Interviewer: The target is the Roadblock/LAMTOR2 domain-containing protein from Candidatus Lokiarchaeota archaeon: MDSIQIEKLSKELIKLETVLGIIGIVLVNRNGLTITSRVPRTINEKKMGALAATMFEAMETAIEELNEDIINITVEYDEYQLVVMGATNQVILVTLIEYNIDLGITLIEVEETLNIIQDLIRDDKNVD

The starting antibody Fv, numbered sequentially along its heavy (H:) and light (L:) chains, is: VH: QVQLLESGAVLARPGTSVKISCKASGFISRFDLFHWVKQRPGQGLEWIGGNVFSPSDAMYDPKFQGRVTITADTSTSTVFMELSSLRSEDTAVYYCARELGRGNLYWGQGTLVTVSS VL: DIQMTQSPSSLSASVGDRVTITCKASQDIEKGLSWYQQKPEKAPKSLIYYSDLLFDGVPSRFSGSGSGTDYTLTISSLQPEDFATYYCLQDYDDLYTFGGGTKVEIK

Predicted structure:
């Protein structure tokens, strides 16, 4: 993934960061390495991304006999929620959201961003 | 929608303190950064400082360090700025701003503080 | 402490003109720059963030560009409602800094 592709992905995270209730966003690969992120300065994006990738893998393993894909994983804390979604087979989108916001509306915005990220990754692989 | 409603105009004496408020409509994220911005009559915008309230991590311009305190009451969705040791040059409109995403500021209507000699 | 040098401090222009305003940072701010419009006795209005991303509802005649230390706000065809004072703000550092402002006046 080159620097131009990373800049395009970063701009999509920057746009999502403007949505009310979004605290932070991390785009991470399945190995738990951060691709790009937009988090408050007090949050360790590397730790958050790595743990989210581990959790995503564990949940896939835990229910593999159902033969279904995970739509999302939501972890609720006292004041915030962590939402983890697969963008591609290799890329995971991690979003930290403030508790007390309408999660349904926020997830729509996150899903729209996820679709754009999927398209950006697919488009950059096209070689003529 | 993000809306900010600031407290009313204040008349103060030199050497005293003023505390003005900024009430946000809707919920406040514990990670939101709130700012205060000064504008003297006929002059430009001057950043005073900001704070994040989970945990509190305030940042102040050195020109105001020691005279300004930015706090919040999250139960009432209200942010405060207290400015002490008032001088005539503190006569200004004071704006609060809520930052949703870096560089995305939503502004209050401003509070006029007048420091009469 | 990051200093922002905004130029010009004022300019006169006619409706339909292309207007360019610049901000120069004392160090690389990695596109951490936003632009604001302020009319007399009104709160500032957000125009652009992250150097070139338009704030919701901002007309497309406004555009931003730049990287490193040099940033530009462009109004492609000035409209009557655009006569105002414009400010840049760097948000790269923990201590935010406004530019000095640019007053755009009717010629």

Designer: Every structure and every effect on binding here is a computational prediction, not a measurement.

Interviewer: Framework residue L:Y49 rests against the target's I14 and T18, while L:Y92 in CDR-L3 has no stable contact. What's the binding verdict on L:Y49→N + L:Y92→E?

Designer: Unfavorable: weaker predicted binding, with no reliable placement of the antibody. Losing aromatic cover over the target helix may be responsible, but the two mutations aren't separated.

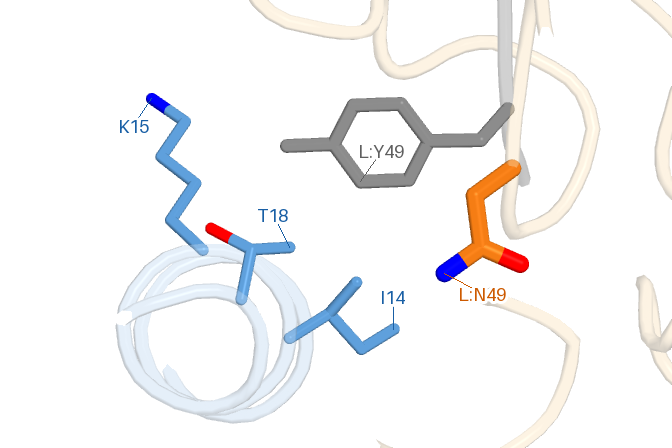
L:Y49→N, with the old side chain gray, the new one orange, and target I14, K15 and T18 blue. These views use one predicted model apiece and draw its polar contacts as dashes; the text goes by what most predictions agree on, which may be fewer bonds.

Interviewer: What does L:Y92→Q alone do to affinity?

Designer: Nothing meaningful; predicted affinity holds steady, and the start remains the current lead. Glutamine only grazes target R41, so this tyrosine seems dispensable.

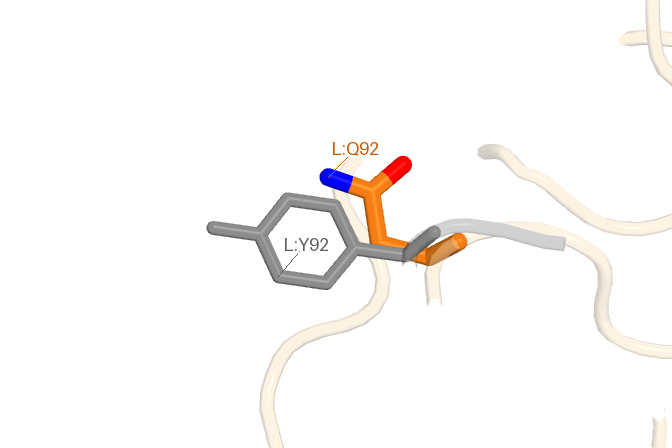
L:Y92→Q, with no target residue near enough to draw.

Interviewer: H:R98 in CDR-H3 brushes target L20. Is H:R98→L bad news for binding?

Designer: No, the prediction is neutral, and the mutation isn't kept. Leucine makes no lasting contact, and a new hydrogen bond from L:Y50 to target E7 brings no net gain.

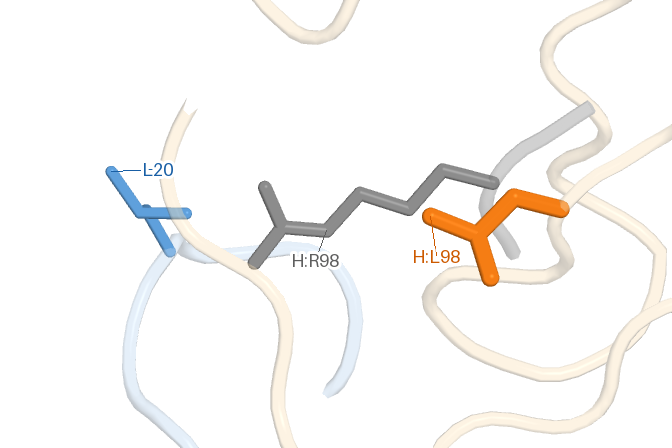
H:R98→L beside target L20.

Interviewer: L:D52 in CDR-L2 forms a salt bridge with target K11. What's the verdict on L:D52→S?

Designer: Unfavorable: much weaker predicted binding, and the complex becomes uncertain. Serine cannot balance lysine's charge, which suggests that bridge is an anchor.

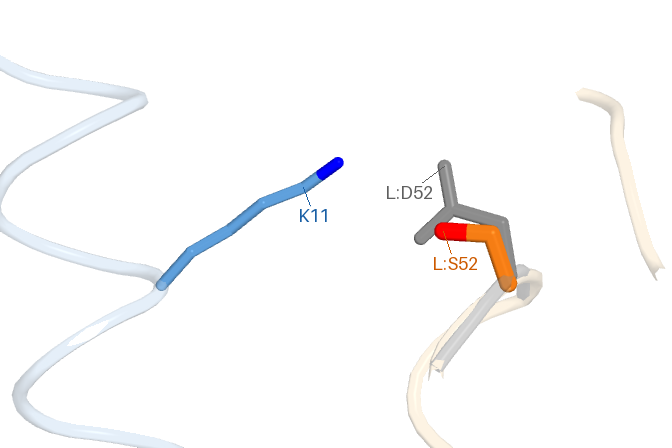
L:D52→S overlaid on the earlier pose, with target K11.

Interviewer: H:N104 in CDR-H3 sits against target T18. What does H:N104→P do to affinity?

Designer: It lowers predicted affinity and leaves no trustworthy pose. Proline restricts the backbone and removes its amide hydrogen, possibly distorting the loop.

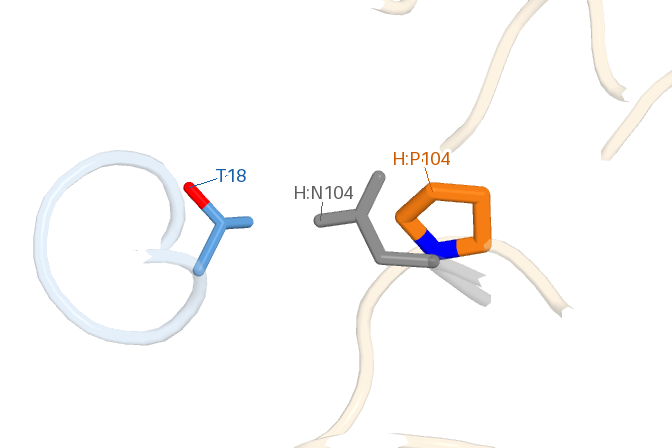
H:N104→P beside target T18.

Interviewer: H:R102, in the same loop, only skims target E17 and R38. Is H:R102→E bad news?

Designer: Yes, predicted binding suffers badly, and no dependable arrangement emerges. Glutamate might repel E17, but such faint contacts don't explain so large a loss.

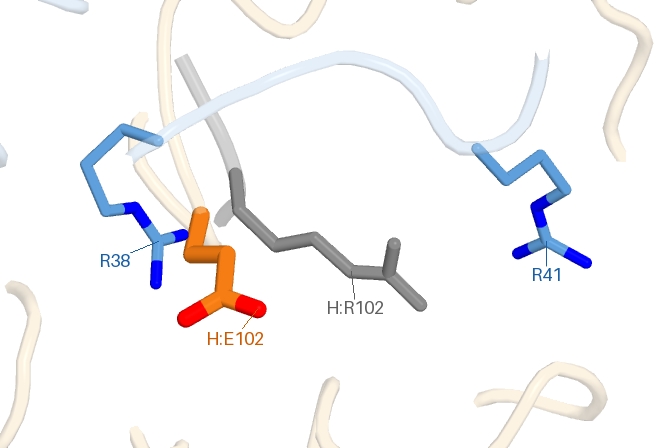
H:R102→E with target R38 and R41.

Interviewer: Back at H:N104, against target T18, what's the verdict on H:N104→H?

Designer: Favorable: stronger predicted binding, making this the current lead. Histidine keeps the T18 contact, and L:Y50 gains a hydrogen bond to target E7. That bond also appears in a neutral round, so the ring's broader packing surface is the likelier explanation.

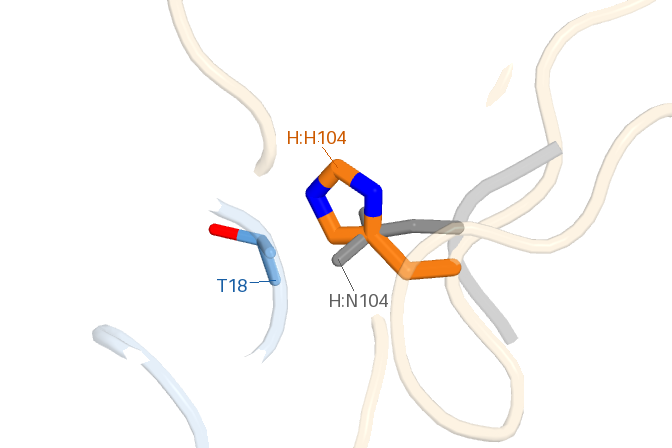
H:N104→H beside target T18.

Interviewer: H:L33 in CDR-H1 just reaches target R41. What does H:L33→Y do to affinity?

Designer: It lowers computed affinity, so leucine stays. The pose is unresolved; perhaps the larger ring fits poorly among these neighbors.

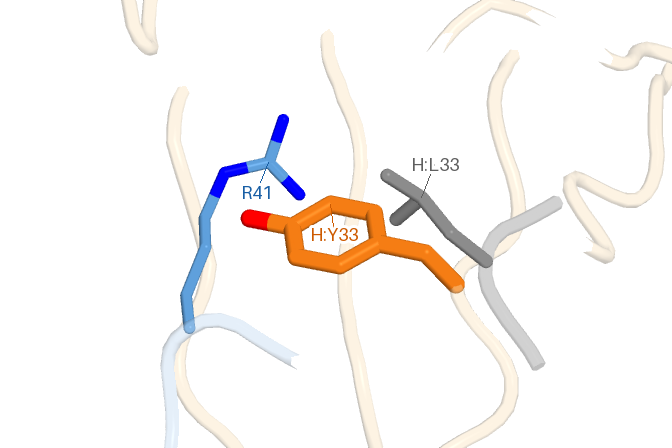
H:L33→Y beside target R41.

Interviewer: Neither H:V52 in CDR-H2 nor L:G32 in CDR-L1 consistently touches the target. Is H:V52→L + L:G32→E bad news?

Designer: No, good news: predicted binding rises, and both join the current lead. L:E32 forms a salt bridge with target R38, while H:L52 finds no regular partner. H:R102 now lies near R38 too, so the glutamate may ease their repulsion, though this round can't divide the credit.

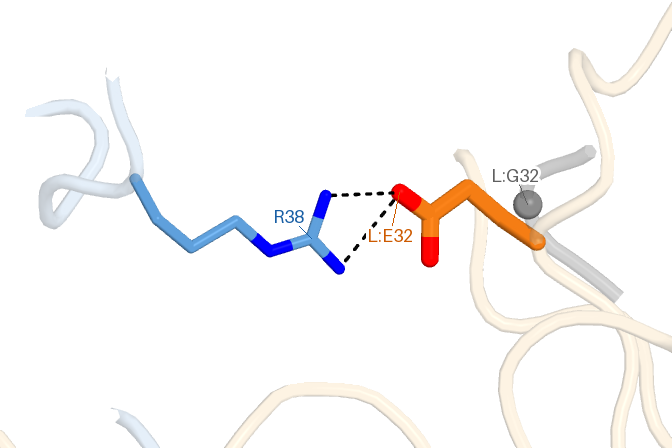
L:G32→E beside target R38.

Interviewer: H:L100 in CDR-H3 nestles against target L20. What's the verdict on H:L100→Y?

Designer: Indifferent: no real change is predicted, so it isn't carried forward. Tyrosine covers target T18 as well as L20, but leucine apparently supplies enough nonpolar surface.

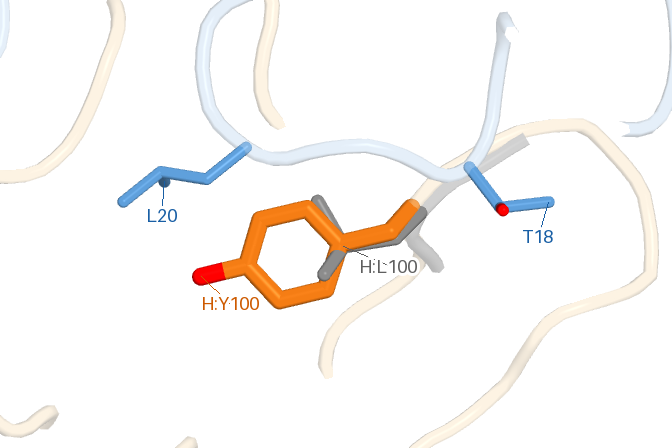
H:L100→Y with target T18 and L20.

Interviewer: In the current lead, H:L33 and CDR-H3's H:E99 both lack stable target contacts. What does H:L33→Y + H:E99→A do to affinity?

Designer: It raises predicted affinity, and both are kept. H:Y33 grazes target R41 and H:A99 has no steady partner, but H:L100 adds target T18 and L:L53 adds target K11. Alanine may make room for the tyrosine that hurt alone. However, the lead has also changed since that round, so this remains a guess.

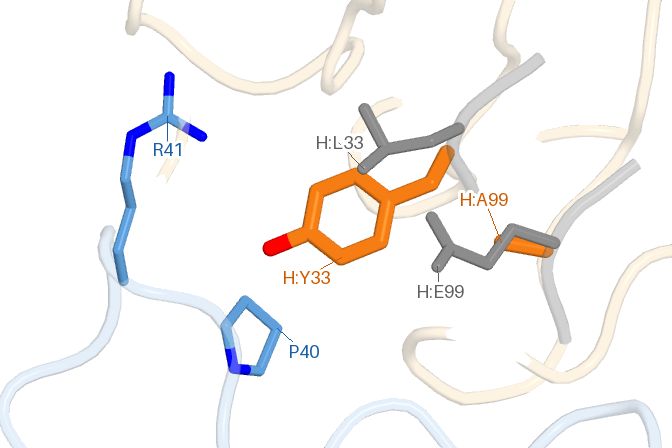
H:L33→Y + H:E99→A with target P40 and R41.

Interviewer: L:E32 pairs with target R38. Is L:E32→K bad news?

Designer: Yes, modelled binding falls sharply. Lysine puts a positive charge beside R38, and H:R102 is no longer close to that arginine. Attraction becomes repulsion, supporting the idea that an acid belongs here.

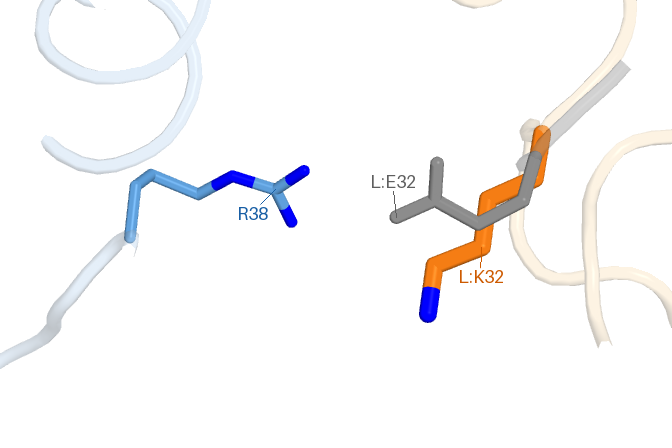
L:E32→K beside target R38.

Interviewer: H:R30 in CDR-H1 currently has no persistent contact, while L:L53 in CDR-L2 lies against target K11 and K15. What's the verdict on H:R30→M + L:L53→Q?

Designer: Unfavorable: far weaker predicted binding, without a credible pose. Glutamine may suit the lysines' hydrocarbon stems less well than leucine, but either mutation could be responsible.

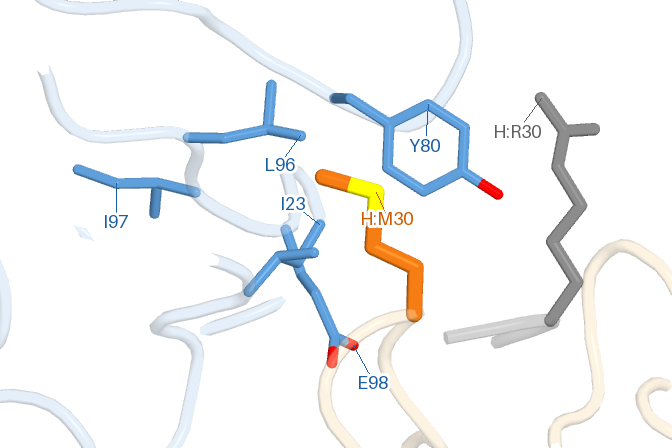
H:R30→M overlaid on the earlier pose, with target I23, Y80, L96, I97 and E98.

Interviewer: H:S54 in CDR-H2 has no regular target partner, and H:H104 leans on target T18. What does H:S54→G + H:H104→N do to affinity?

Designer: It lowers expected affinity. Glycine adds no contact, and asparagine still meets T18. This fits the earlier preference for histidine, although glycine's flexibility could contribute.

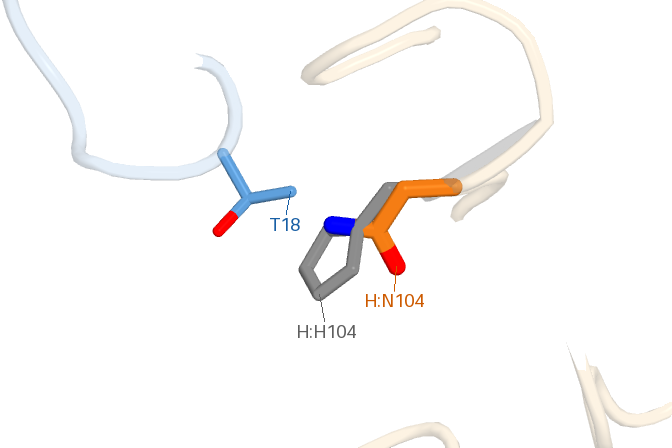
H:H104→N beside target T18.

Interviewer: H:D32 in CDR-H1 sits near the similarly charged target E98, and H:L100 covers target T18 and L20. Is H:D32→P + H:L100→E bad news?

Designer: Yes, predicted binding suffers. Proline has no stable contact, and glutamate only brushes target E17, T18 and L20. Elsewhere, H:F27 gains target I101 and H:F53 gains target P40, while L:L53 loses K11. Putting charge on a nonpolar patch may outweigh any relief from repulsion, or proline may strain its loop.

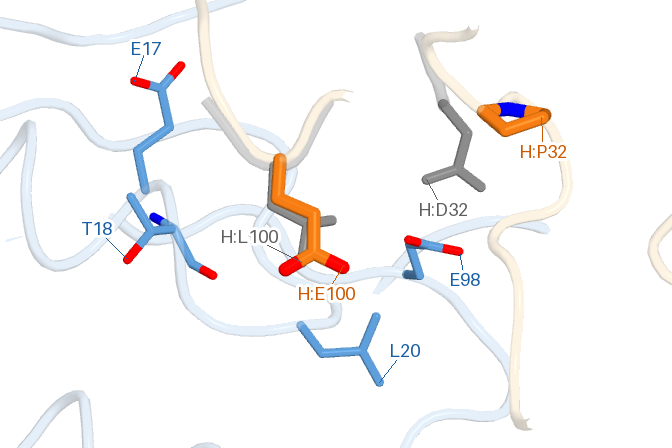
H:D32→P + H:L100→E with target E17, T18, L20 and E98.

Interviewer: H:Y33 lightly touches target R41, and H:R102 lies near target R38. What's the verdict on H:Y33→F + H:R102→N?

Designer: Unfavorable: much weaker computed binding. Phenylalanine loses the R41 contact, and asparagine only skims target E17 and R38. Both rounds replacing H:R102 show large losses, suggesting it matters despite its positive neighbor. The contacts don't say why, and the missing tyrosine hydroxyl may also count.

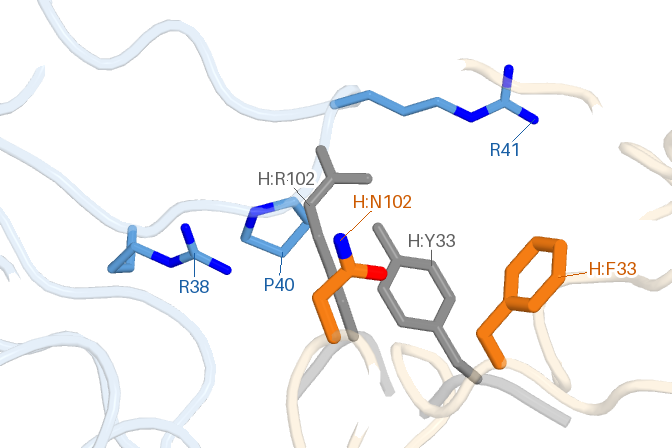
H:Y33→F + H:R102→N with target R38, P40 and R41.

Interviewer: With H:H104 resting on target T18, what does H:H104→S do to affinity?

Designer: It lowers predicted affinity. Serine hardly reaches T18, H:R102 approaches the positive target R41, and L:L53 trades target K11 for I14. Serine is probably too small to replace the ring.

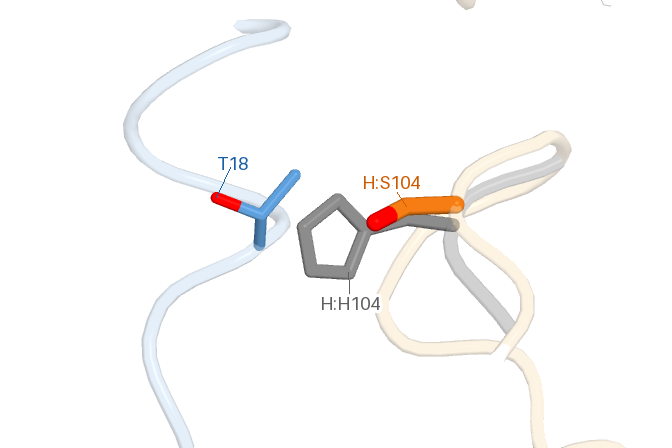
H:H104→S beside target T18.

Interviewer: Which design comes out best overall?

Designer: The one carrying H:L33→Y + H:V52→L + H:E99→A + H:N104→H + L:G32→E. It is predicted to bind far better than the start, with a confidently modelled interface. Its sequence is: VH: QVQLLESGAVLARPGTSVKISCKASGFISRFDYFHWVKQRPGQGLEWIGGNLFSPSDAMYDPKFQGRVTITADTSTSTVFMELSSLRSEDTAVYYCARALGRGHLYWGQGTLVTVSS VL: DIQMTQSPSSLSASVGDRVTITCKASQDIEKELSWYQQKPEKAPKSLIYYSDLLFDGVPSRFSGSGSGTDYTLTISSLQPEDFATYYCLQDYDDLYTFGGGTKVEIK

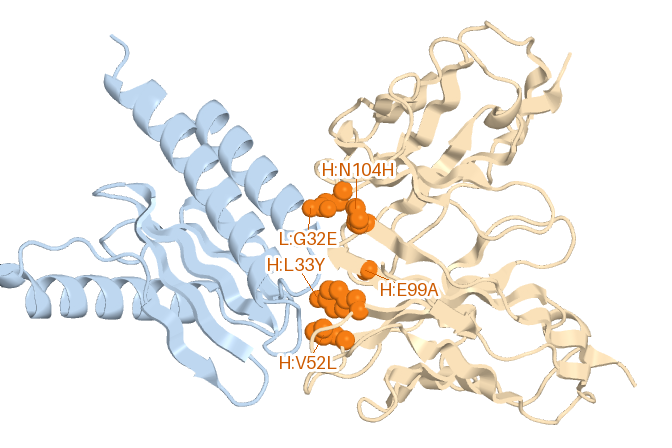
The final complex, with the target pale blue, the binder pale orange, and side chains that differ from the start as orange spheres.

Interviewer: What does this target want from a binder?

Designer: The predictions favor complementary charges on the light chain: acids at L:D52 and L:E32, facing target K11 and R38. L:K31 and L:D94 also form bridges, to target E7 and R41, though no round tests them.

They favor aromatic or nonpolar cover along the target's helix and adjoining loop. L:Y49 covers I14 and T18, L:Y50 covers K11 and I14, and L:L53 lies on K11 and K15. Histidine is preferred at H:104, against T18, while leucine or tyrosine at H:100 serves L20. The final model also places H:F31 against target I23, I43 and Y80, H:F27 against N100, and H:L52 against T42, with their individual contributions unknown.

Finally, they favor keeping H:R102 and taking H:Y33 together with H:A99. They argue against removing the acid at L:52, putting lysine opposite target R38, or using proline or serine at H:104. Less certainly, since those mutations come in pairs, they disfavor polar replacements at L:49, L:53 and H:100.